# Designing a nanobody against 7,8-dihydroneopterin aldolase

The target is 7,8-dihydroneopterin aldolase from an unclassified Bacillota bacterium.

Target sequence: MDKIAINNISVFGYHGVLPSEQELGQEFQVSLVLGVDLSGLENDRLESVLDYRLAVDAVREIIQGSRCFLLETLAQRIARRLLSFPELQEVTVKVGKPHPPLPGVRGGVFVEIFRRQGEGLPCPEQLT

Starting nanobody, numbered sequentially: EVQLVESGGGLVQAGGSLRLSCVASGINIRFHALAWYRQPPGNERDWVATIQSSLTRYADSVKGRFTVSRDNAKNTLYLQMNSLEPEDTATYYCWDIDLNIWGQGTLVTVSS

Predicted complex (target, then binder):
Amino acid sequence: MDKIAINNISVFGYHGVLPSEQELGQEFQVSLVLGVDLSGLENDRLESVLDYRLAVDAVREIIQGSRCFLLETLAQRIARRLLSFPELQEVTVKVGKPHPPLPGVRGGVFVEIFRRQGEGLPCPEQLT
Amino acid sequence: EVQLVESGGGLVQAGGSLRLSCVASGINIRFHALAWYRQPPGNERDWVATIQSSLTRYADSVKGRFTVSRDNAKNTLYLQMNSLEPEDTATYYCWDIDLNIWGQGTLVTVSS
């Protein structure tokens, strides 16, 4: 599986369970490994491959969008968004708080998940 | 609470047009990936169109006839359906991809 790695996307957001996180916000860091098929390249054209800038934009939108409590939820939202691109066969999402409001935690708190197309994604529930 | 509410469905003659609306509450749609799906009678839901930022994508069966758009000020997703065919008969749903939340659906019936 060919891969595109995008490391340390930094976005400010308000996710978290603590009042300080929800009111003051903090920096979030996201790293991605995008599983794609690059074997079909025949020319140097942007439309021939997944534009990885779309992945960076997706991360920014999700961090800036609807608040959630857990990094796990944030990672799942990012993965679900990225797998909406048909060119993307699998994704690894690492999202975290490099400077969390946790005493003694100096290296940050990160969650990493792996998802493939069609794997583990919920089907829609009855909508009425 | 996050809700998506579709409207604009109805009965239309083949060759006609309809515009569907999906009004969102509890989110700011400008930050979300949103999609239209449809469920023909007795069949599974089929993807129709997706909008993320300014990027739009369409199923081959609707390309050139349907246009997805949104109005961020009204927090509303639209599907403009032109040159309708009987095969377009379905319940149309909007979906927030990020949150995995669906609207209730709006029925479109295209008669020949």

Every structure and binding outcome here is computed, not measured.

## The CDR loops and the target's helices

Trial 1 edits the starting nanobody, our template until a variant improves on it, with Ser53 to Tyr and Asp98 to Gly. In CDR2, Ser53 hydrogen-bonds to target Glu61. In CDR3, Asp98 touches target Ile62, forms a salt bridge with Arg81 and bonds through its backbone to Arg80. The variant is probably far looser than the template. No reliable complex emerges, perhaps because glycine gives up the charge pair or tyrosine crowds Glu61.

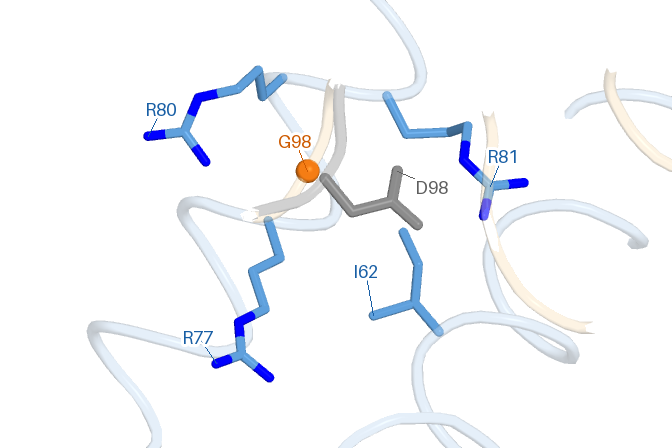
Asp98 to Gly, overlaid on the template's pose near target Ile62, Arg80 and Arg81, with the old side chain gray, the new orange and the target blue. Only one of the repeated predictions is pictured each time, with dashes for its possible hydrogen bonds; the text follows the consensus of the predictions, so the two can differ.

Trial 2 changes Ile97 to Arg in CDR3, where isoleucine rests against target Arg80 and Ser84. Modelled with the target, this is seemingly a much weaker binder. Arginine keeps those partners, hydrogen-bonds to Arg80 and pairs with target Glu125, but the nanobody shifts and its Trp102 leaves target Pro124. The site may suit a compact nonpolar side chain better.

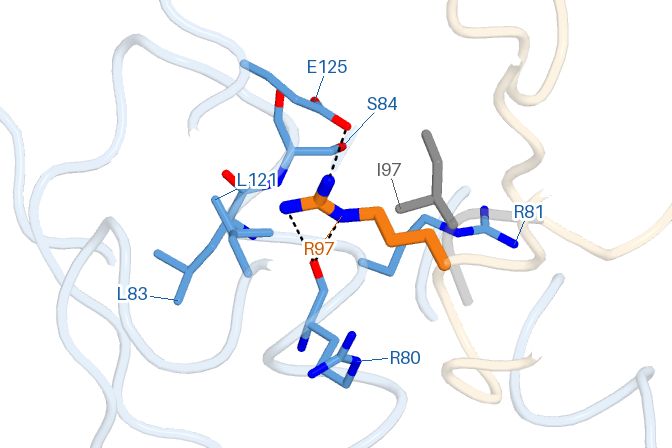
Ile97 to Arg, beside target Arg80, Ser84 and Glu125.

Trial 3 combines Asp98 to Trp with Leu99 to Tyr, replacing the partner of target Arg81 and a CDR3 leucine lying against target Arg77. These swaps are predicted to weaken binding greatly. The model finds no convincing placement, plausibly because two large rings arrive as the acid departs.

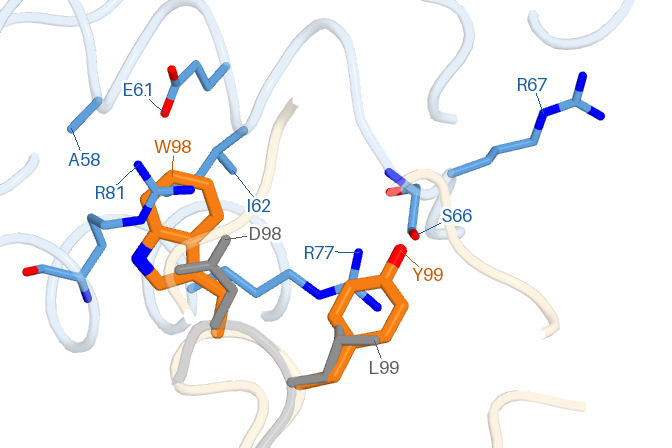
Asp98 to Trp and Leu99 to Tyr, overlaid on the template's pose near target Ile62, Arg77 and Arg81.

Trial 4 makes Phe31 to Pro and His32 to Arg in CDR1. Phe31 covers target Glu61, Gln64 and Gly65, with a backbone bond to Arg81, while His32 hydrogen-bonds to target Ser66. Binding is probably far looser. The docking is uncertain; proline may distort the loop, or arginine may clash with a basic surface.

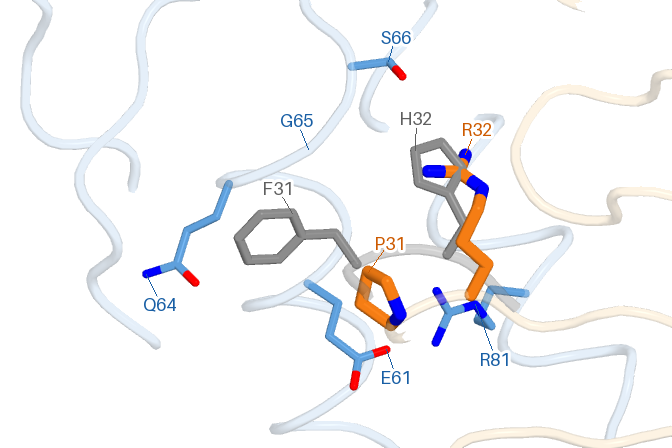
Phe31 to Pro and His32 to Arg, near target Glu61, Gln64, Ser66 and Arg81.

Trial 5 pairs Gly26 to Asn with Asp98 to Ile. Gly26, in CDR1, only grazes target Ser66, whereas Asp98 engages target Ile62, Arg80 and Arg81. The modelled variant appears much weaker. It has no dependable pose, and the missing salt bridge is a likely, though unisolated, cause.

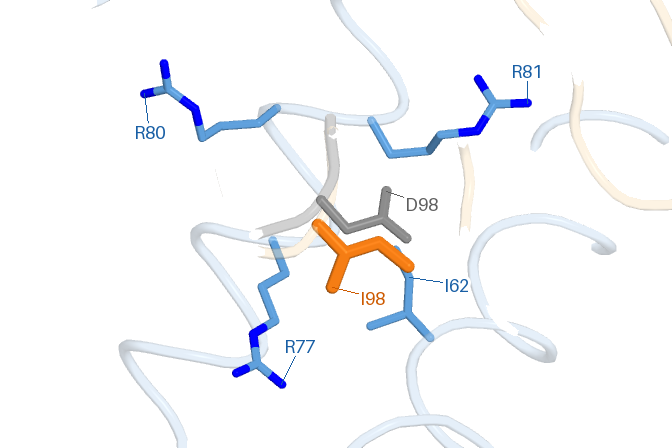
Asp98 to Ile, near target Ile62, Arg80 and Arg81.

## CDR1 and CDR3 around target Arg80 and Arg81

Trial 6 makes Phe31 to Leu and Asn100 to Ser. Phe31 lies over target Glu61, Gln64 and Gly65, and Asn100, in CDR3, meets target Arg80 and Pro122. The swaps are expected to strengthen binding, and both enter the template. Leu31 keeps all but the Gly65 contact, and Ser100 touches only Arg80. Smaller side chains may seat more easily, but neither edit can be credited alone.

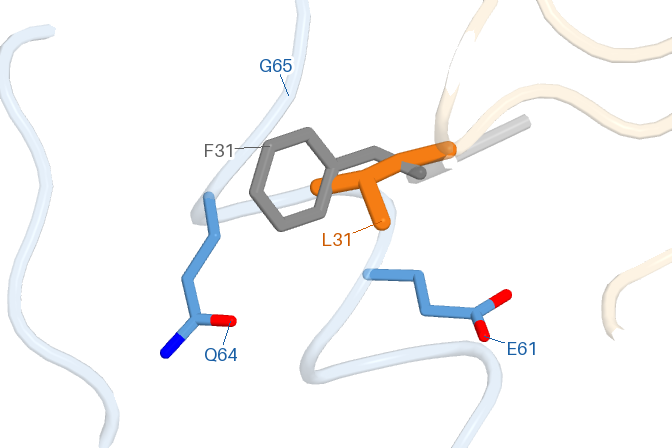
Phe31 to Leu, beside target Glu61, Gln64 and Gly65.

Trial 7 changes only Asp98 to Gln, at the salt bridge with target Arg81. The result is probably looser than the template. Glutamine hydrogen-bonds to Arg81 and also reaches target Arg77, while binder Ile97 loses hold of target Arg80. A neutral amide apparently cannot replace a negative charge among these arginines.

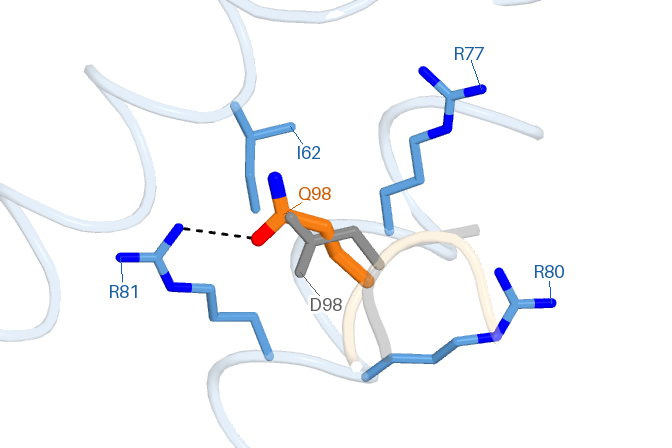
Asp98 to Gln, among target Ile62, Arg77, Arg80 and Arg81.

Trial 8 makes Leu31 to Tyr and Ser100 to Asn. The leucine contacts target Glu61 and Gln64, and the serine target Arg80. In the model, this is seemingly a far weaker binder. Tyr31 adds target Gly65 and Asn100 still meets Arg80, but the pose moves and binder Asp98 loses its backbone bond to Arg80. That displacement may be the cost.

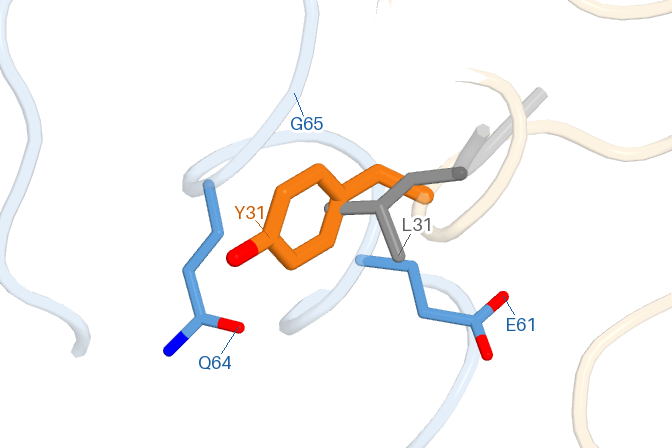
Leu31 to Tyr, beside target Glu61, Gln64 and Gly65.

Trial 9 changes Ile97 to Asp. In this template, isoleucine lies against target Arg80 and Ser84 and has a backbone bond to Arg80. The swap is predicted to leave a much weaker binder. No credible complex forms. Since both charges fare poorly here, nonpolar packing seems to matter more than pairing with arginine.

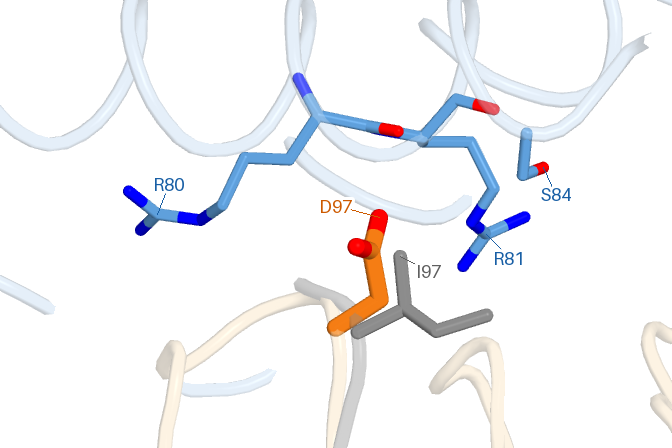
Ile97 to Asp, overlaid on the template's pose near target Arg80, Arg81 and Ser84.

Trial 10 combines Trp95 to Glu with Ser100 to Trp. Trp95, at the base of CDR3, touches target Leu121 and Pro122, and Ser100 touches target Arg80. Binding is probably indistinguishable from that of the template, which stays. Glu95 makes no lasting contact, while Trp100 reaches all three target residues, so one ring may compensate for the other.

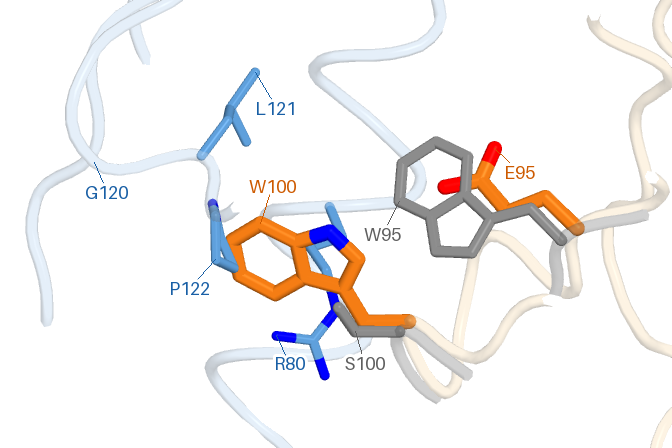
Ser100 to Trp and Trp95 to Glu, near target Arg80, Leu121 and Pro122.

Trial 11 makes Ala33 to Pro in CDR1 and Asp98 to Thr. Both original residues meet target Arg81, by packing and by charge respectively. The modelled variant looks far weaker. Its placement is unresolved, possibly because two contacts with one arginine are disturbed together.

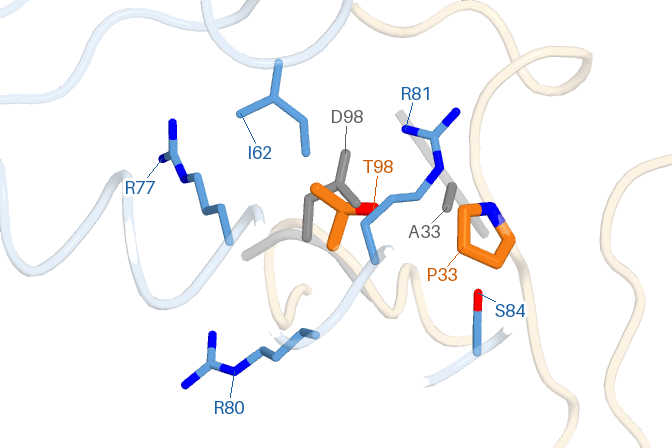
Asp98 to Thr and Ala33 to Pro, near target Ile62, Arg80 and Arg81.

Trial 12 pairs Arg57 to Thr with Ile97 to Arg. Arg57, in CDR2, bonds to the backbone of target Ser84 and leans on Phe85 and Pro86; Ile97 meets target Arg80 and Ser84. The swaps are expected to weaken binding sharply. No trustworthy pose results. Given trial 2, Arg97 alone could explain this.

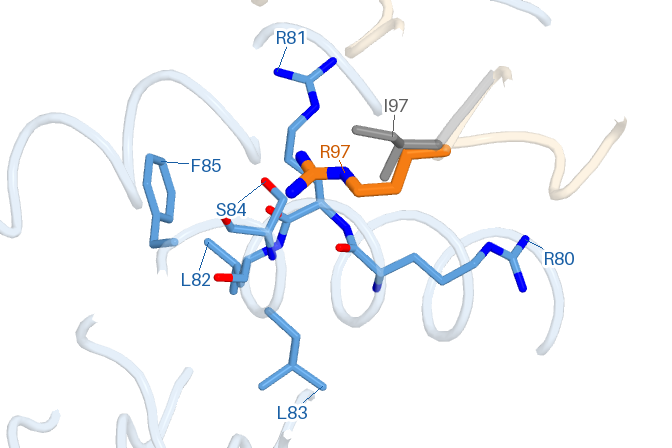
Ile97 to Arg, overlaid on the template's pose near target Arg80, Arg81 and Ser84.

Trial 13 makes Leu31 to Phe, over target Glu61 and Gln64, and Ser100 to Ala, beside target Arg80. The variant probably binds much like the template and is not adopted. Phe31 regains target Gly65 and Ala100 keeps Arg80, though binder Ile97 loses it. This suggests that neither the leucine nor the serine hydroxyl is essential.

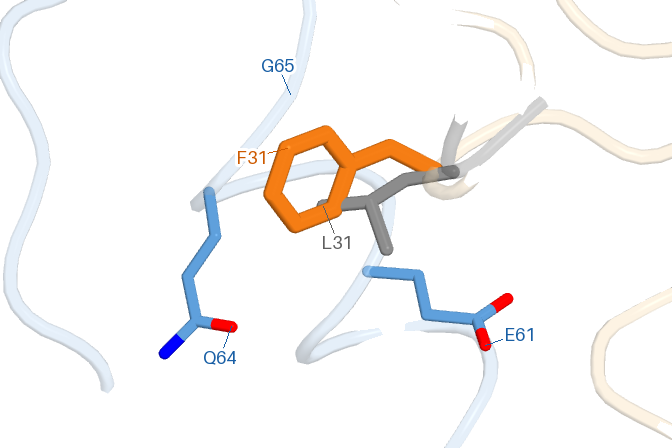
Leu31 to Phe, beside target Glu61, Gln64 and Gly65.

## CDR2 and the neighbouring loops

Trial 14 combines Gln52 to Asn with Asp98 to Glu. Gln52, in CDR2, hydrogen-bonds to target Ser84 and touches Phe85, while Asp98 contacts target Ile62, Arg80 and Arg81. The modelled variant is seemingly much weaker. Asn52 keeps its partners and Glu98 the salt bridge, but the Ile62 contact goes, as do CDR1 contacts with target Gln64, Ser66 and Arg81. The longer acid may alter the spacing, though Asn52 could contribute.

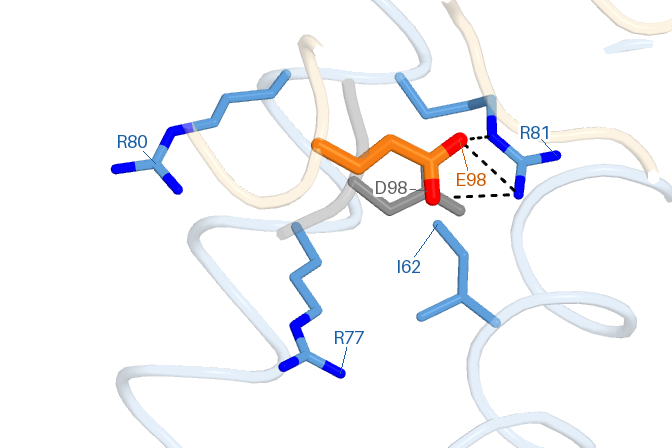
Asp98 to Glu, near target Ile62, Arg80 and Arg81.

Trial 15 makes Arg57 to Asn and Ser100 to Asp. Arg57 spans target Ser84, Phe85 and Pro86, and Ser100 touches target Arg80. The swaps are predicted to weaken binding. Asp100 gains a salt bridge with Arg80, but Asn57 has no consistent partner, so the new charge pair may not repay the lost reach.

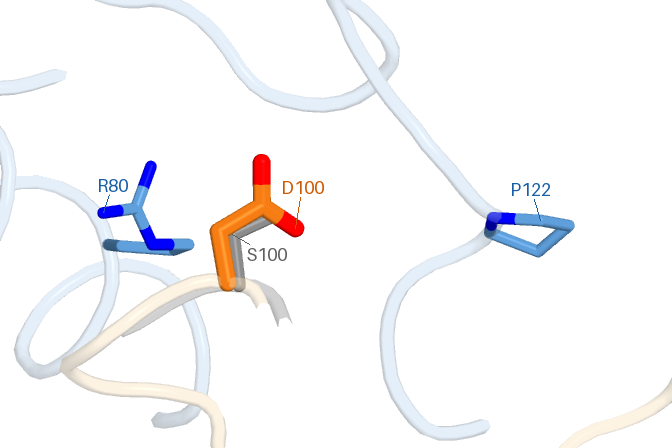
Ser100 to Asp, near target Arg80 and Pro122.

Trial 16 makes Ser53 to Gly, at the hydrogen bond with target Glu61, and Ile97 to Pro, against target Arg80 and Ser84. Binding is probably far looser. The model cannot place the nanobody with confidence. Proline may bend CDR3 unfavorably, while glycine may make CDR2 too flexible.

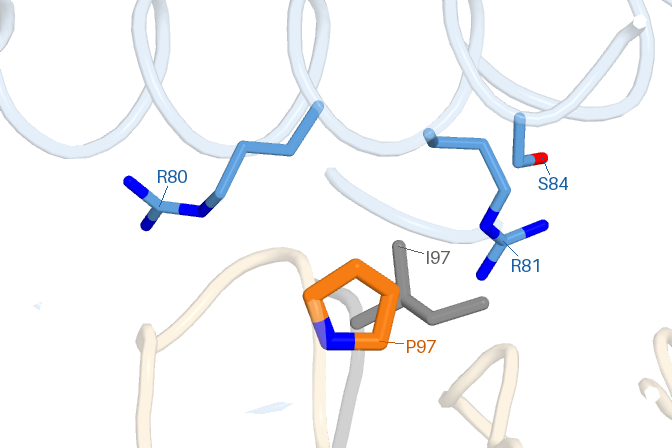
Ile97 to Pro, overlaid on the template's pose near target Arg80, Arg81 and Ser84.

Trial 17 pairs Ser53 to Pro with Trp95 to Val. Ser53 bonds to target Glu61, and Trp95 rests on target Leu121 and Pro122. Modelled in the complex, this is seemingly a stronger binder, and it becomes the template. Pro53 presses against Glu61, Val95 makes no persistent contact, and framework Trp102 gains target Cys123. Proline may stiffen CDR2, or valine may free space; the trial cannot separate them.

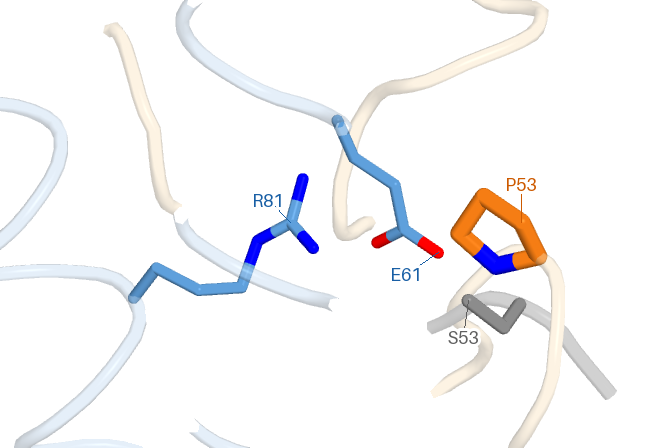
Ser53 to Pro, near target Glu61 and Arg81.

Trial 18 makes Ala33 to Pro and Leu99 to Ser, at residues touching target Arg81 and Arg77 respectively. The swaps are expected to leave a far weaker binder. No well-defined complex appears. Proline may strain CDR1, and serine offers little nonpolar surface for the arginine's hydrocarbon stem.

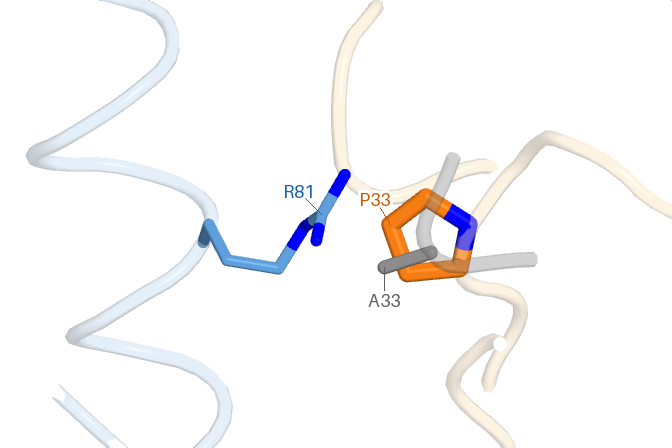
Ala33 to Pro, beside target Arg81.

Trial 19 changes Gln52 to Tyr, where glutamine now only hydrogen-bonds to target Ser84. The variant is probably tighter than the template and replaces it. Tyrosine lies against target Arg81 and Phe85 and bonds to both the side chain and backbone of Ser84. Binder Arg57 also pairs with target Glu87. A ring bearing a hydroxyl likely suits this site because it supplies packing and hydrogen bonds together.

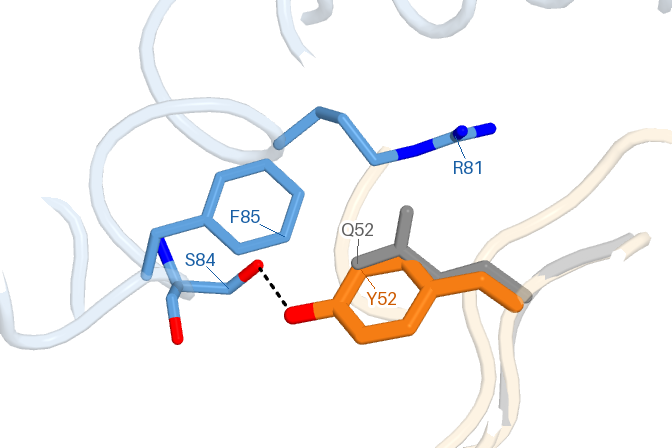
Gln52 to Tyr, among target Arg81, Ser84 and Phe85.

## What the target wants

The best design carries Phe31 to Leu, Gln52 to Tyr, Ser53 to Pro, Trp95 to Val and Asn100 to Ser. It is predicted to bind far better than the starting nanobody, with a confidently modelled interface.

Its sequence is: EVQLVESGGGLVQAGGSLRLSCVASGINIRLHALAWYRQPPGNERDWVATIYPSLTRYADSVKGRFTVSRDNAKNTLYLQMNSLEPEDTATYYCVDIDLSIWGQGTLVTVSS

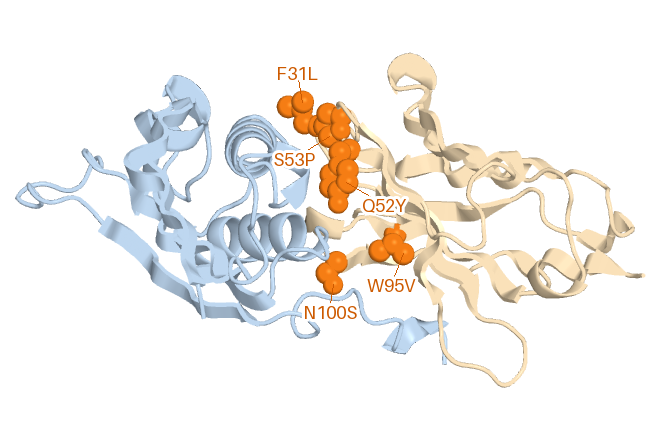
The whole complex, with the target pale blue, the binder pale orange and the changed side chains as orange spheres.

The predictions favor a binder centred on the target helix carrying Arg77, Arg80, Arg81 and Ser84. Binder position 98 does best as aspartate, paired with Arg81 and flanked by nonpolar Ile97 and Leu99. Position 52 favors tyrosine, which links target Arg81, Ser84 and Phe85.

Around this core, the models accept leucine or phenylalanine at binder position 31 and proline at 53, both against target Glu61. Binder His32, Ala33 and Arg57 meet target Ser66, Arg81 and Glu87 respectively, while framework Arg45 and Trp102 cover the target loop from Pro122 to Pro124. Positions 95 and 100 appear more tolerant, with valine and serine in the best combination.

The predictions argue against replacing binder Asp98 or putting a charge at 97. Proline at 31, 33 or 97, tyrosine at 31 and a shorter residue at 57 also look risky, although each is tested only alongside another edit. A new salt bridge appears to be worth little if it comes at the cost of the pose or of existing contacts.